# Mutating a nanobody against a bacterial DUF497 protein

The surface covered by this nanobody centred on an exposed β-strand of its target, a bacterial protein containing a DUF497 domain. Around the strand lay the target's N-terminal segment, a short loop and a helix near the C-terminus. Structures and effects on binding alike came from structure prediction, so they are plausible estimates and not measurements.

Target sequence: MLFLYHLDVEFEFDPQKNETNKEKHSIDFETVKKLWAGFSVEFAVEHPIENRFAIIGKIEGKFYTAIYTLREERIRIISCRRSRTKEIKLYEKNFQKTKNT

Starting nanobody: QVQLQESGGGLVQPGGSLRLSCAASGRIPSDNYMSWFRQAPGKEREFVAVAGSGGGYIFYADSVQGRFTVSRDDAKNTVYLQMNSLKPEDTAVYYCAIKILLDDGILVTYWGQGTQVTVSS

Folding the sequences together gives this model.
Amino acid sequence: MLFLYHLDVEFEFDPQKNETNKEKHSIDFETVKKLWAGFSVEFAVEHPIENRFAIIGKIEGKFYTAIYTLREERIRIISCRRSRTKEIKLYEKNFQKTKNT
Amino acid sequence: QVQLQESGGGLVQPGGSLRLSCAASGRIPSDNYMSWFRQAPGKEREFVAVAGSGGGYIFYADSVQGRFTVSRDDAKNTVYLQMNSLKPEDTAVYYCAIKILLDDGILVTYWGQGTQVTVSS
Repeated sequence: MLFLYHLDVEFEFDPQKNETNKEKHSIDFETVKKLWAGFSVEFAVEHPIENRFAIIGKIEGKFYTAIYTLREERIRIISCRRSRTKEIKLYEKNFQKTKNT
Repeated sequence: QVQLQESGGGLVQPGGSLRLSCAASGRIPSDNYMSWFRQAPGKEREFVAVAGSGGGYIFYADSVQGRFTVSRDDAKNTVYLQMNSLKPEDTAVYYCAIKILLDDGILVTYWGQGTQVTVSS
């Protein structure tokens, strides 16, 4: 079982990858940190060298999926793009909106 | 499919005390972690305290160590934050969060809407 919890949420990232991500996906990693400050859905993703995870969330009304790894309890952001349809569906399945019933 | 409702916020003088509560409702697996965070105006949201279910893991941010106590009533899926010796810098909206691991390996984090704590003369 992989259960992820971070007592103090500290971030790191490669500045060159941050610039590449901003050019390709129109979001920089400083903004991506907001994914950890709201409702989110996460899961492990396969990678041949290290443990990687996906986090799905909303930033300013838009859905994003970021890939990250853990380095000595720090979150290392690897990439972030707009969420795919299946990722949005997973997010919405678990999200609970204000209800009238 | 989890909702969190914080309560217990208010206005208090420096040196005073408040007790916050956060009740989780919905389908909640027995193994979970409930946390308190806070956000002061113009500042980033910061961690305050965490309590794991079953009386297990408990941890505090340095800034509140010795003044705040987190506890749980697991039967009610409710976490409490007893805040003593309050200071003006404790003024913030306090948020409750719960981390839940689903059967398919999906980790979901839910947040409450927050309760205001104001420490002022």

Residues are numbered sequentially along each chain, with no antibody numbering scheme. At the start, the binder's CDR3 paired with the strand through backbone hydrogen bonds, from L107 to target E42 and from T109 to target S40. CDR2 rested on target L7, and the framework residues R45 and W111 met target A37 and G38. Each round tested a mutation against the working design, meaning the best one so far.

## Round 1: I106→D

The binder's I106, in CDR3, packed against F43 on the target strand. Replacing it with aspartate was predicted to be severely damaging, and the mutation was dropped. No reliable pose emerged, probably because a charged group that needs water is a poor partner for a phenyl ring.

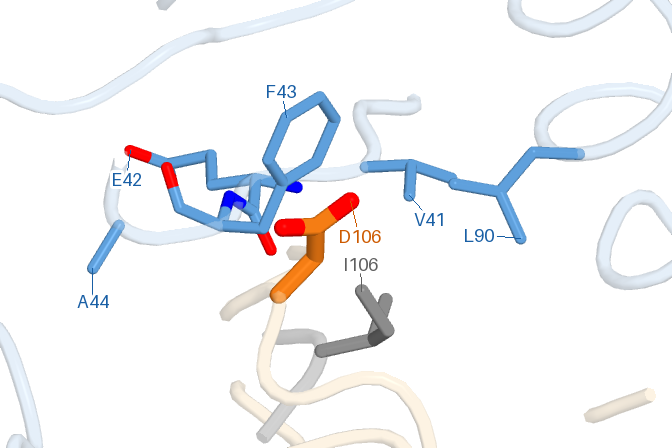
I106→D laid onto the earlier pose near target V41, E42, F43 and L90, with the old side chain gray, the new one orange and target residues blue. Here and below, any dashes link polar atoms that lie close in one sampled model; a bond that most other predictions lack is treated as absent in the text.

## Round 2: V108→S

In the same stretch of CDR3, V108 touched target F39 and N94. Serine brought a large predicted loss, so valine stayed. The variant could not be placed with confidence. Serine offers less nonpolar surface and favors strand geometry less than valine, and either could have mattered.

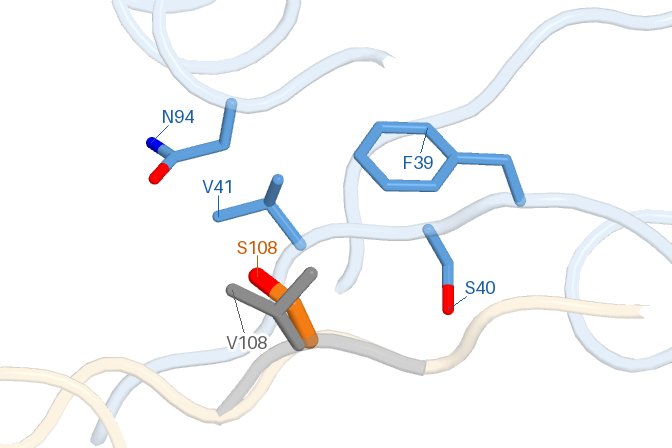
V108→S beside target F39, S40, V41 and N94.

## Round 3: L107→F

Besides its backbone bond, the binder's L107 packed against target F3, L4 and E42. Phenylalanine was predicted to be tolerated but no better, and leucine remained. The ring kept the L4 contact and the backbone bond while losing the other packing, suggesting that extra hydrophobic bulk offered little here.

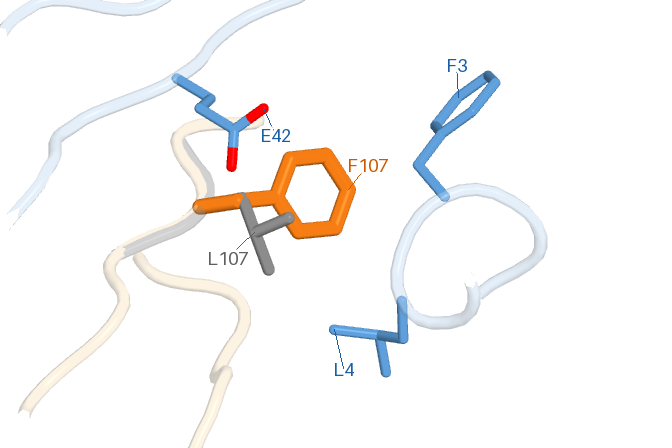
L107→F with target F3, L4 and E42.

## Round 4: V108→W

Tryptophan was tried in place of the binder valine lying against target F39 and N94. Computed binding went down sharply, and the mutation was discarded. Again there was no dependable pose. Taken with serine, this suggested a snug site that needs a nonpolar side chain of modest size.

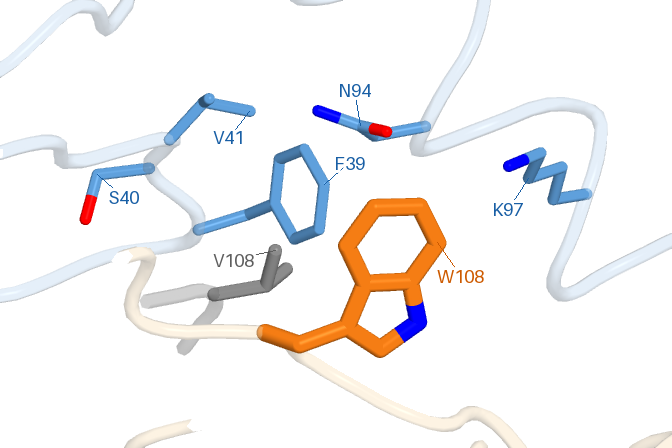
V108→W among target F39, S40, V41, N94 and K97.

## Round 5: Y57→F

Y57, in the binder's CDR2, leaned on target L7, and this mutation removed only its hydroxyl. Computed binding was essentially unchanged, so tyrosine was retained. Phenylalanine made no persistent contact, implying that this position contributed little at that stage.

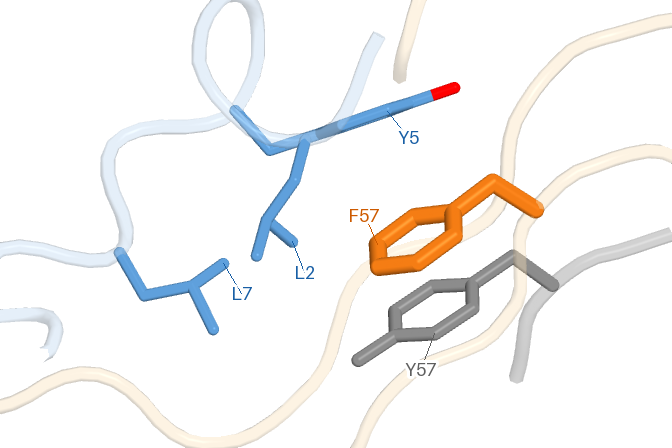
Y57→F near target L2, Y5 and L7.

## Round 6: Y110→L

At the end of CDR3, Y110 packed against target F39 and hydrogen-bonded to the backbone of target N94. With leucine the modelled interface improved, and the variant became the working design.

Leucine gave up the hydrogen bond, kept F39 and added target T98. The pose shifted: the binder's Q1 and V2 formed backbone bonds with target K99 and T98 respectively, while the binder's own K99 left target Y5. A smaller side chain may have let the nanobody settle against the C-terminal helix.

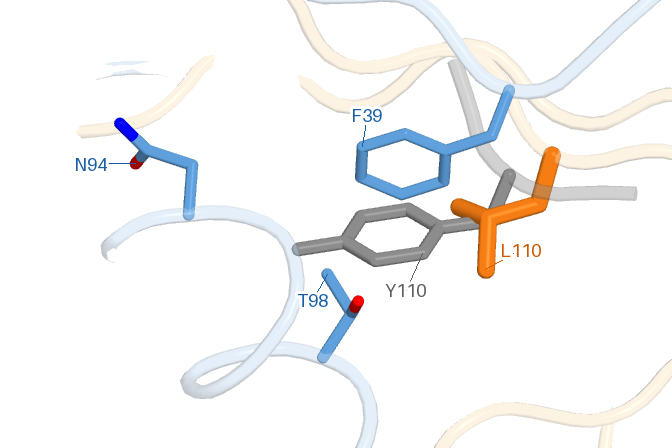
Y110→L with target F39, N94 and T98.

## Round 7: Y33→V

The binder's Y33, in CDR1, rested on target L4. Valine was predicted to be advantageous and was carried forward. It reached both L4 and Y5 of the target, so a compact hydrophobic group apparently fitted better than the ring. The gain came despite losing the backbone bond from binder Q1 and a salt bridge between binder E44 and target K33.

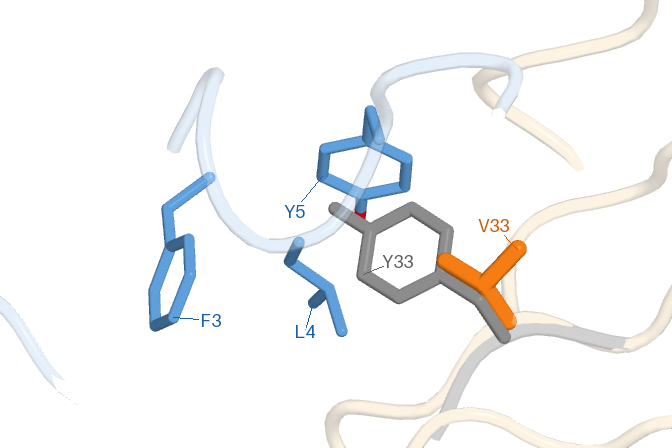
Y33→V against target F3, L4 and Y5.

## Round 8: K99→H

In the working design, K99 of the binder's CDR3 formed salt bridges with target D8 and E42. The predicted effect of histidine was negative, and lysine was kept. Histidine packed against target Y5 but made neither bridge. Being shorter and mostly uncharged, it was probably a poor match for the acidic pair.

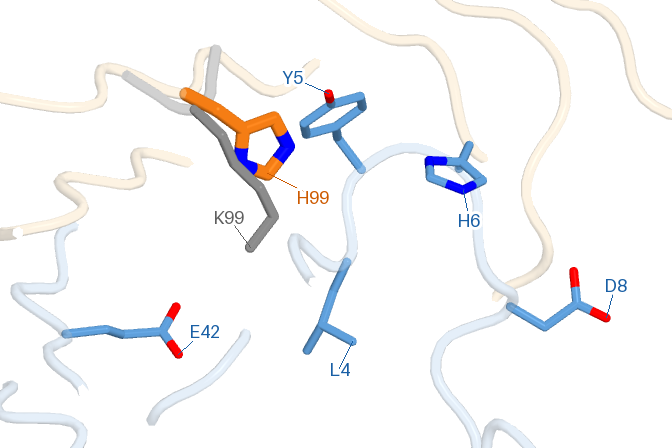
K99→H near target L4, Y5, H6, D8 and E42.

## Round 9: L107→D

Aspartate replaced the binder leucine that touched target F3, L4 and E42. The result was a predicted loss, leaving the working design as it was. Only the backbone bond to E42 survived at this position. Binder Y57 also lost contact with target Y5, although the bridge from binder E44 to target K33 returned. Lost packing and a negative charge beside E42 were the likely costs.

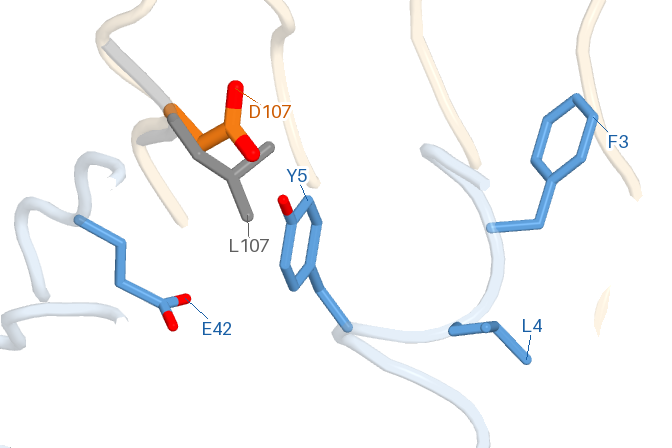
L107→D with target F3, L4, Y5 and E42.

## Round 10: K99→T

The binder lysine bridging target D8 and E42 was next exchanged for threonine. The modelled interface deteriorated badly, and the change was rejected. Threonine held no lasting contact, while binder V33 and Y57 lost target Y5 and binder F47 lost target L7. Like histidine, it pointed to a need for a long, positive side chain, which may also have steadied the surrounding contacts.

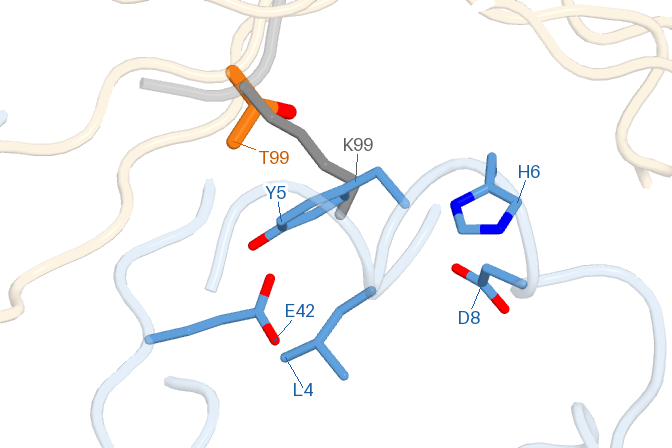
K99→T near target L4, Y5, H6, D8 and E42.

## Round 11: L110→R

The binder's L110 lay against target F39 and T98. Arginine lowered computed binding and was not adopted. It kept both contacts and even added a hydrogen bond to T98, so the contacts alone did not explain the loss. Since leucine had also outperformed tyrosine, the site may prefer a smaller, wholly nonpolar group.

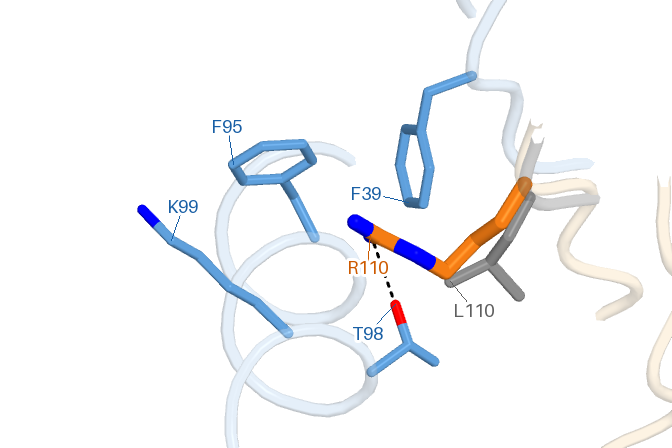
L110→R among target F39, F95, T98 and K99.

## Round 12: G105→K

G105, in the binder's CDR3, only grazed target F3, E42 and F43. Lysine gave a predicted gain and joined the working design.

Its own contacts were just as faint, so they did not account for the result. Elsewhere, binder L102 gained packing against target N94 and K97, binder V108 lost N94, and binder E44 again bridged to target K33. Replacing a flexible glycine may have altered how the loop sat.

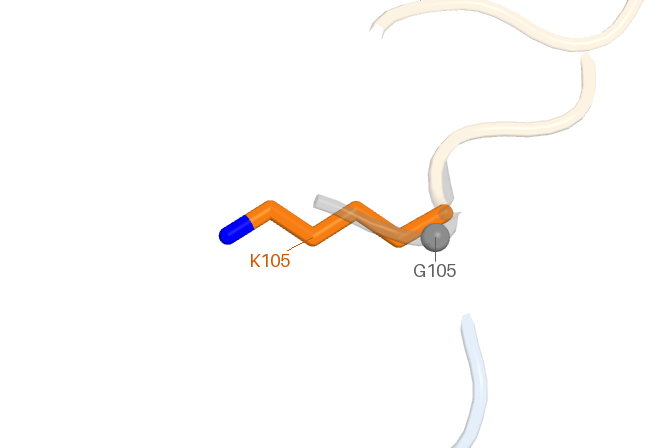
G105→K, with no target residue close enough to be drawn.

## Round 13: L107→R

Binder L107, still packed against target F3, L4 and E42, was changed to arginine. Computed binding went up, and this variant became the working design.

Arginine preserved the packing and the backbone bond. It added salt bridges to target D8 and E42, plus hydrogen bonds to the backbone of target F3, L4 and H6. Its long aliphatic stem presumably did leucine's job while its charged tip reached acids and carbonyls, a combination that neither phenylalanine nor aspartate could offer.

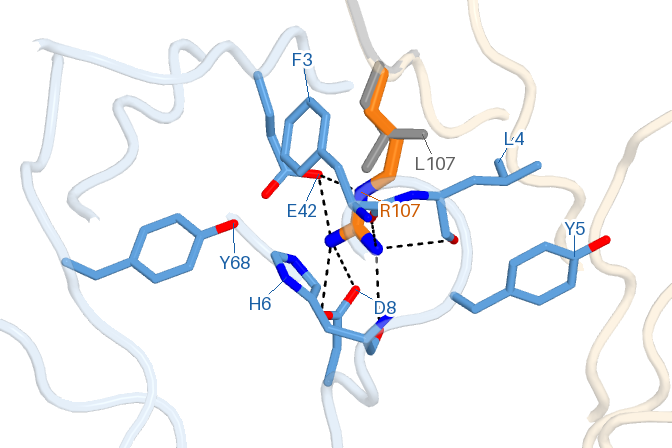
L107→R with target F3, L4, Y5, H6, D8, E42 and Y68.

## Round 14: D103→E

D103 of the binder's CDR3 made a salt bridge with target K97. Glutamate, one carbon longer, was predicted to be damaging, so aspartate stayed. The new residue found no stable partner. Binder L102 lost K97 and binder R107 lost its bonds to target L4 and H6, though binder V50 picked up target L7. The right charge was apparently insufficient without the right length.

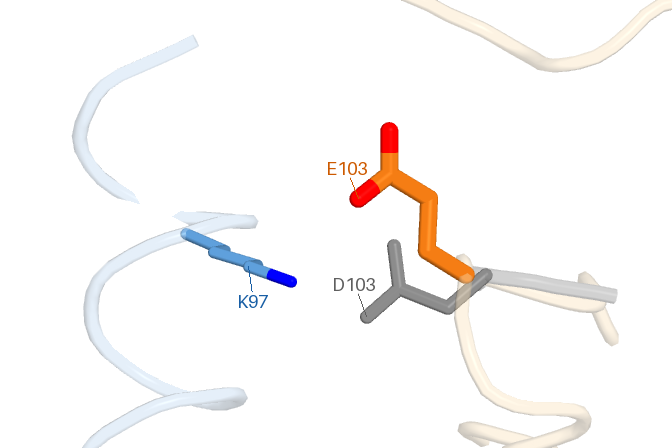
D103→E beside target K97.

## Round 15: R107→H

The binder's R107 tied together the target's N-terminal backbone, D8 and E42. With histidine the predicted effect was negative, and arginine was retained. Histidine touched target L2 and F3 and kept the strand pairing, but lost the side-chain hydrogen bonds and salt bridges. Among other rearrangements, binder K99 switched from target D8 to E42, and binder V33 lost target L4. The ring probably lacked the necessary reach and charge.

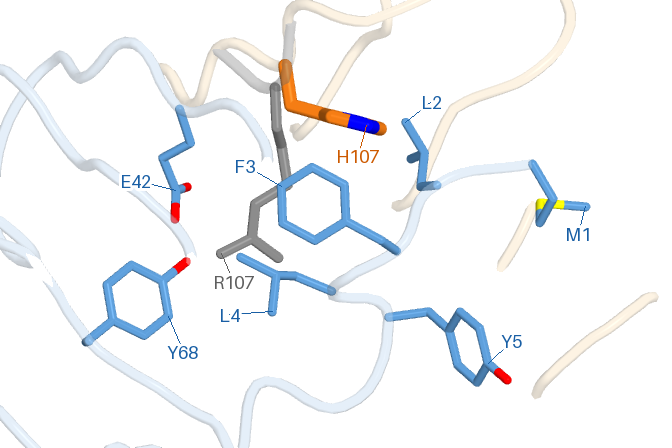
R107→H with target M1, L2, F3, L4, Y5, E42 and Y68.

## Round 16: V33→N

In the binder's CDR1, V33 packed against target L4 and Y5. Asparagine produced a large predicted loss and was set aside. It merely brushed L4. Because the two side chains are similar in size, valine's advantage over tyrosine seemed to depend on being nonpolar as well as small.

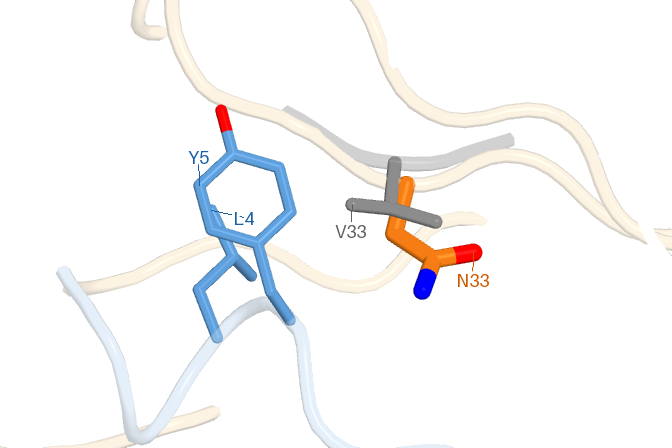
V33→N near target L4 and Y5.

## Round 17: D103→Y

Tyrosine replaced the binder aspartate paired with target K97. Computed binding fell steeply, and the working design was unchanged. Tyrosine made no steady contact, and binder L102 again lost K97. Binder R27 left target T101 and binder Y57 lost its bond to target Y5, while binder Q1 gained contacts with the target's tail. Together with glutamate, this suggested that a short acid fitted best.

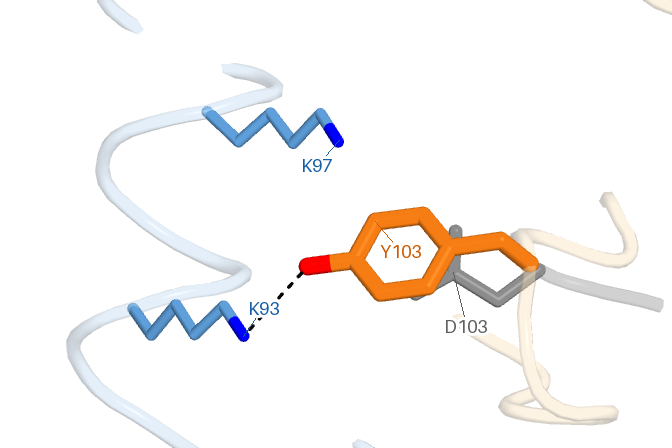
D103→Y near target K93 and K97.

## Round 18: L102→D

L102, in the binder's CDR3, packed against target N94 and K97. Aspartate was predicted to be highly damaging and was not kept. With no trustworthy pose, the reason could only be inferred: nonpolar packing along the helix probably mattered more than another acid near K97.

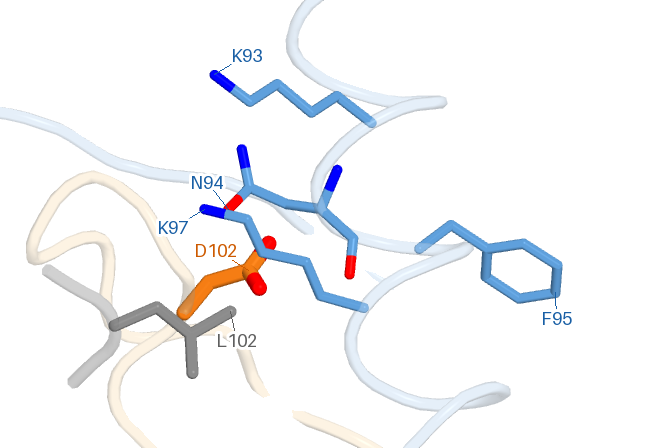
L102→D laid onto the earlier pose near target K93, N94, F95 and K97.

## The resulting design

The best design overall carried Y33→V/G105→K/L107→R/Y110→L. It showed a large predicted gain over the starting nanobody, and its interface was modelled with confidence.

Final nanobody: QVQLQESGGGLVQPGGSLRLSCAASGRIPSDNVMSWFRQAPGKEREFVAVAGSGGGYIFYADSVQGRFTVSRDDAKNTVYLQMNSLKPEDTAVYYCAIKILLDDKIRVTLWGQGTQVTVSS

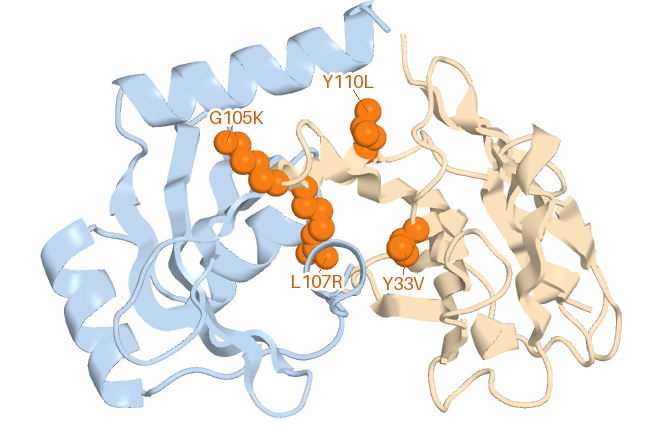
The whole final complex, with the target pale blue, the binder pale orange and side chains that differ from the start as orange spheres.

## What this target wants from a binder

The predictions favored a CDR3 that pairs its backbone with target S40 and E42, flanked by well-fitted hydrophobic side chains. These were binder I106 on target F43, V108 on F39, L110 on F39 and T98, and L102 on N94 and K97. In CDR1, a small nonpolar residue at position 33 suited target L4 and Y5.

Charge was favored in specific places. The target's acidic D8 and E42 called for long, positive side chains, with lysine at binder position 99 and arginine at 107, while target K97 was best met by aspartate at 103. Lysine at binder position 105 was also favored, though without a clear contact to explain it.

The predictions argued against acids at binder positions 102, 106 and 107, small polar residues at 33 and 108, and bulky side chains at 108 and 110. They also disfavored shorter, neutral replacements at 99 or for arginine at 107, and anything tried in place of aspartate at 103, even a residue of the same charge.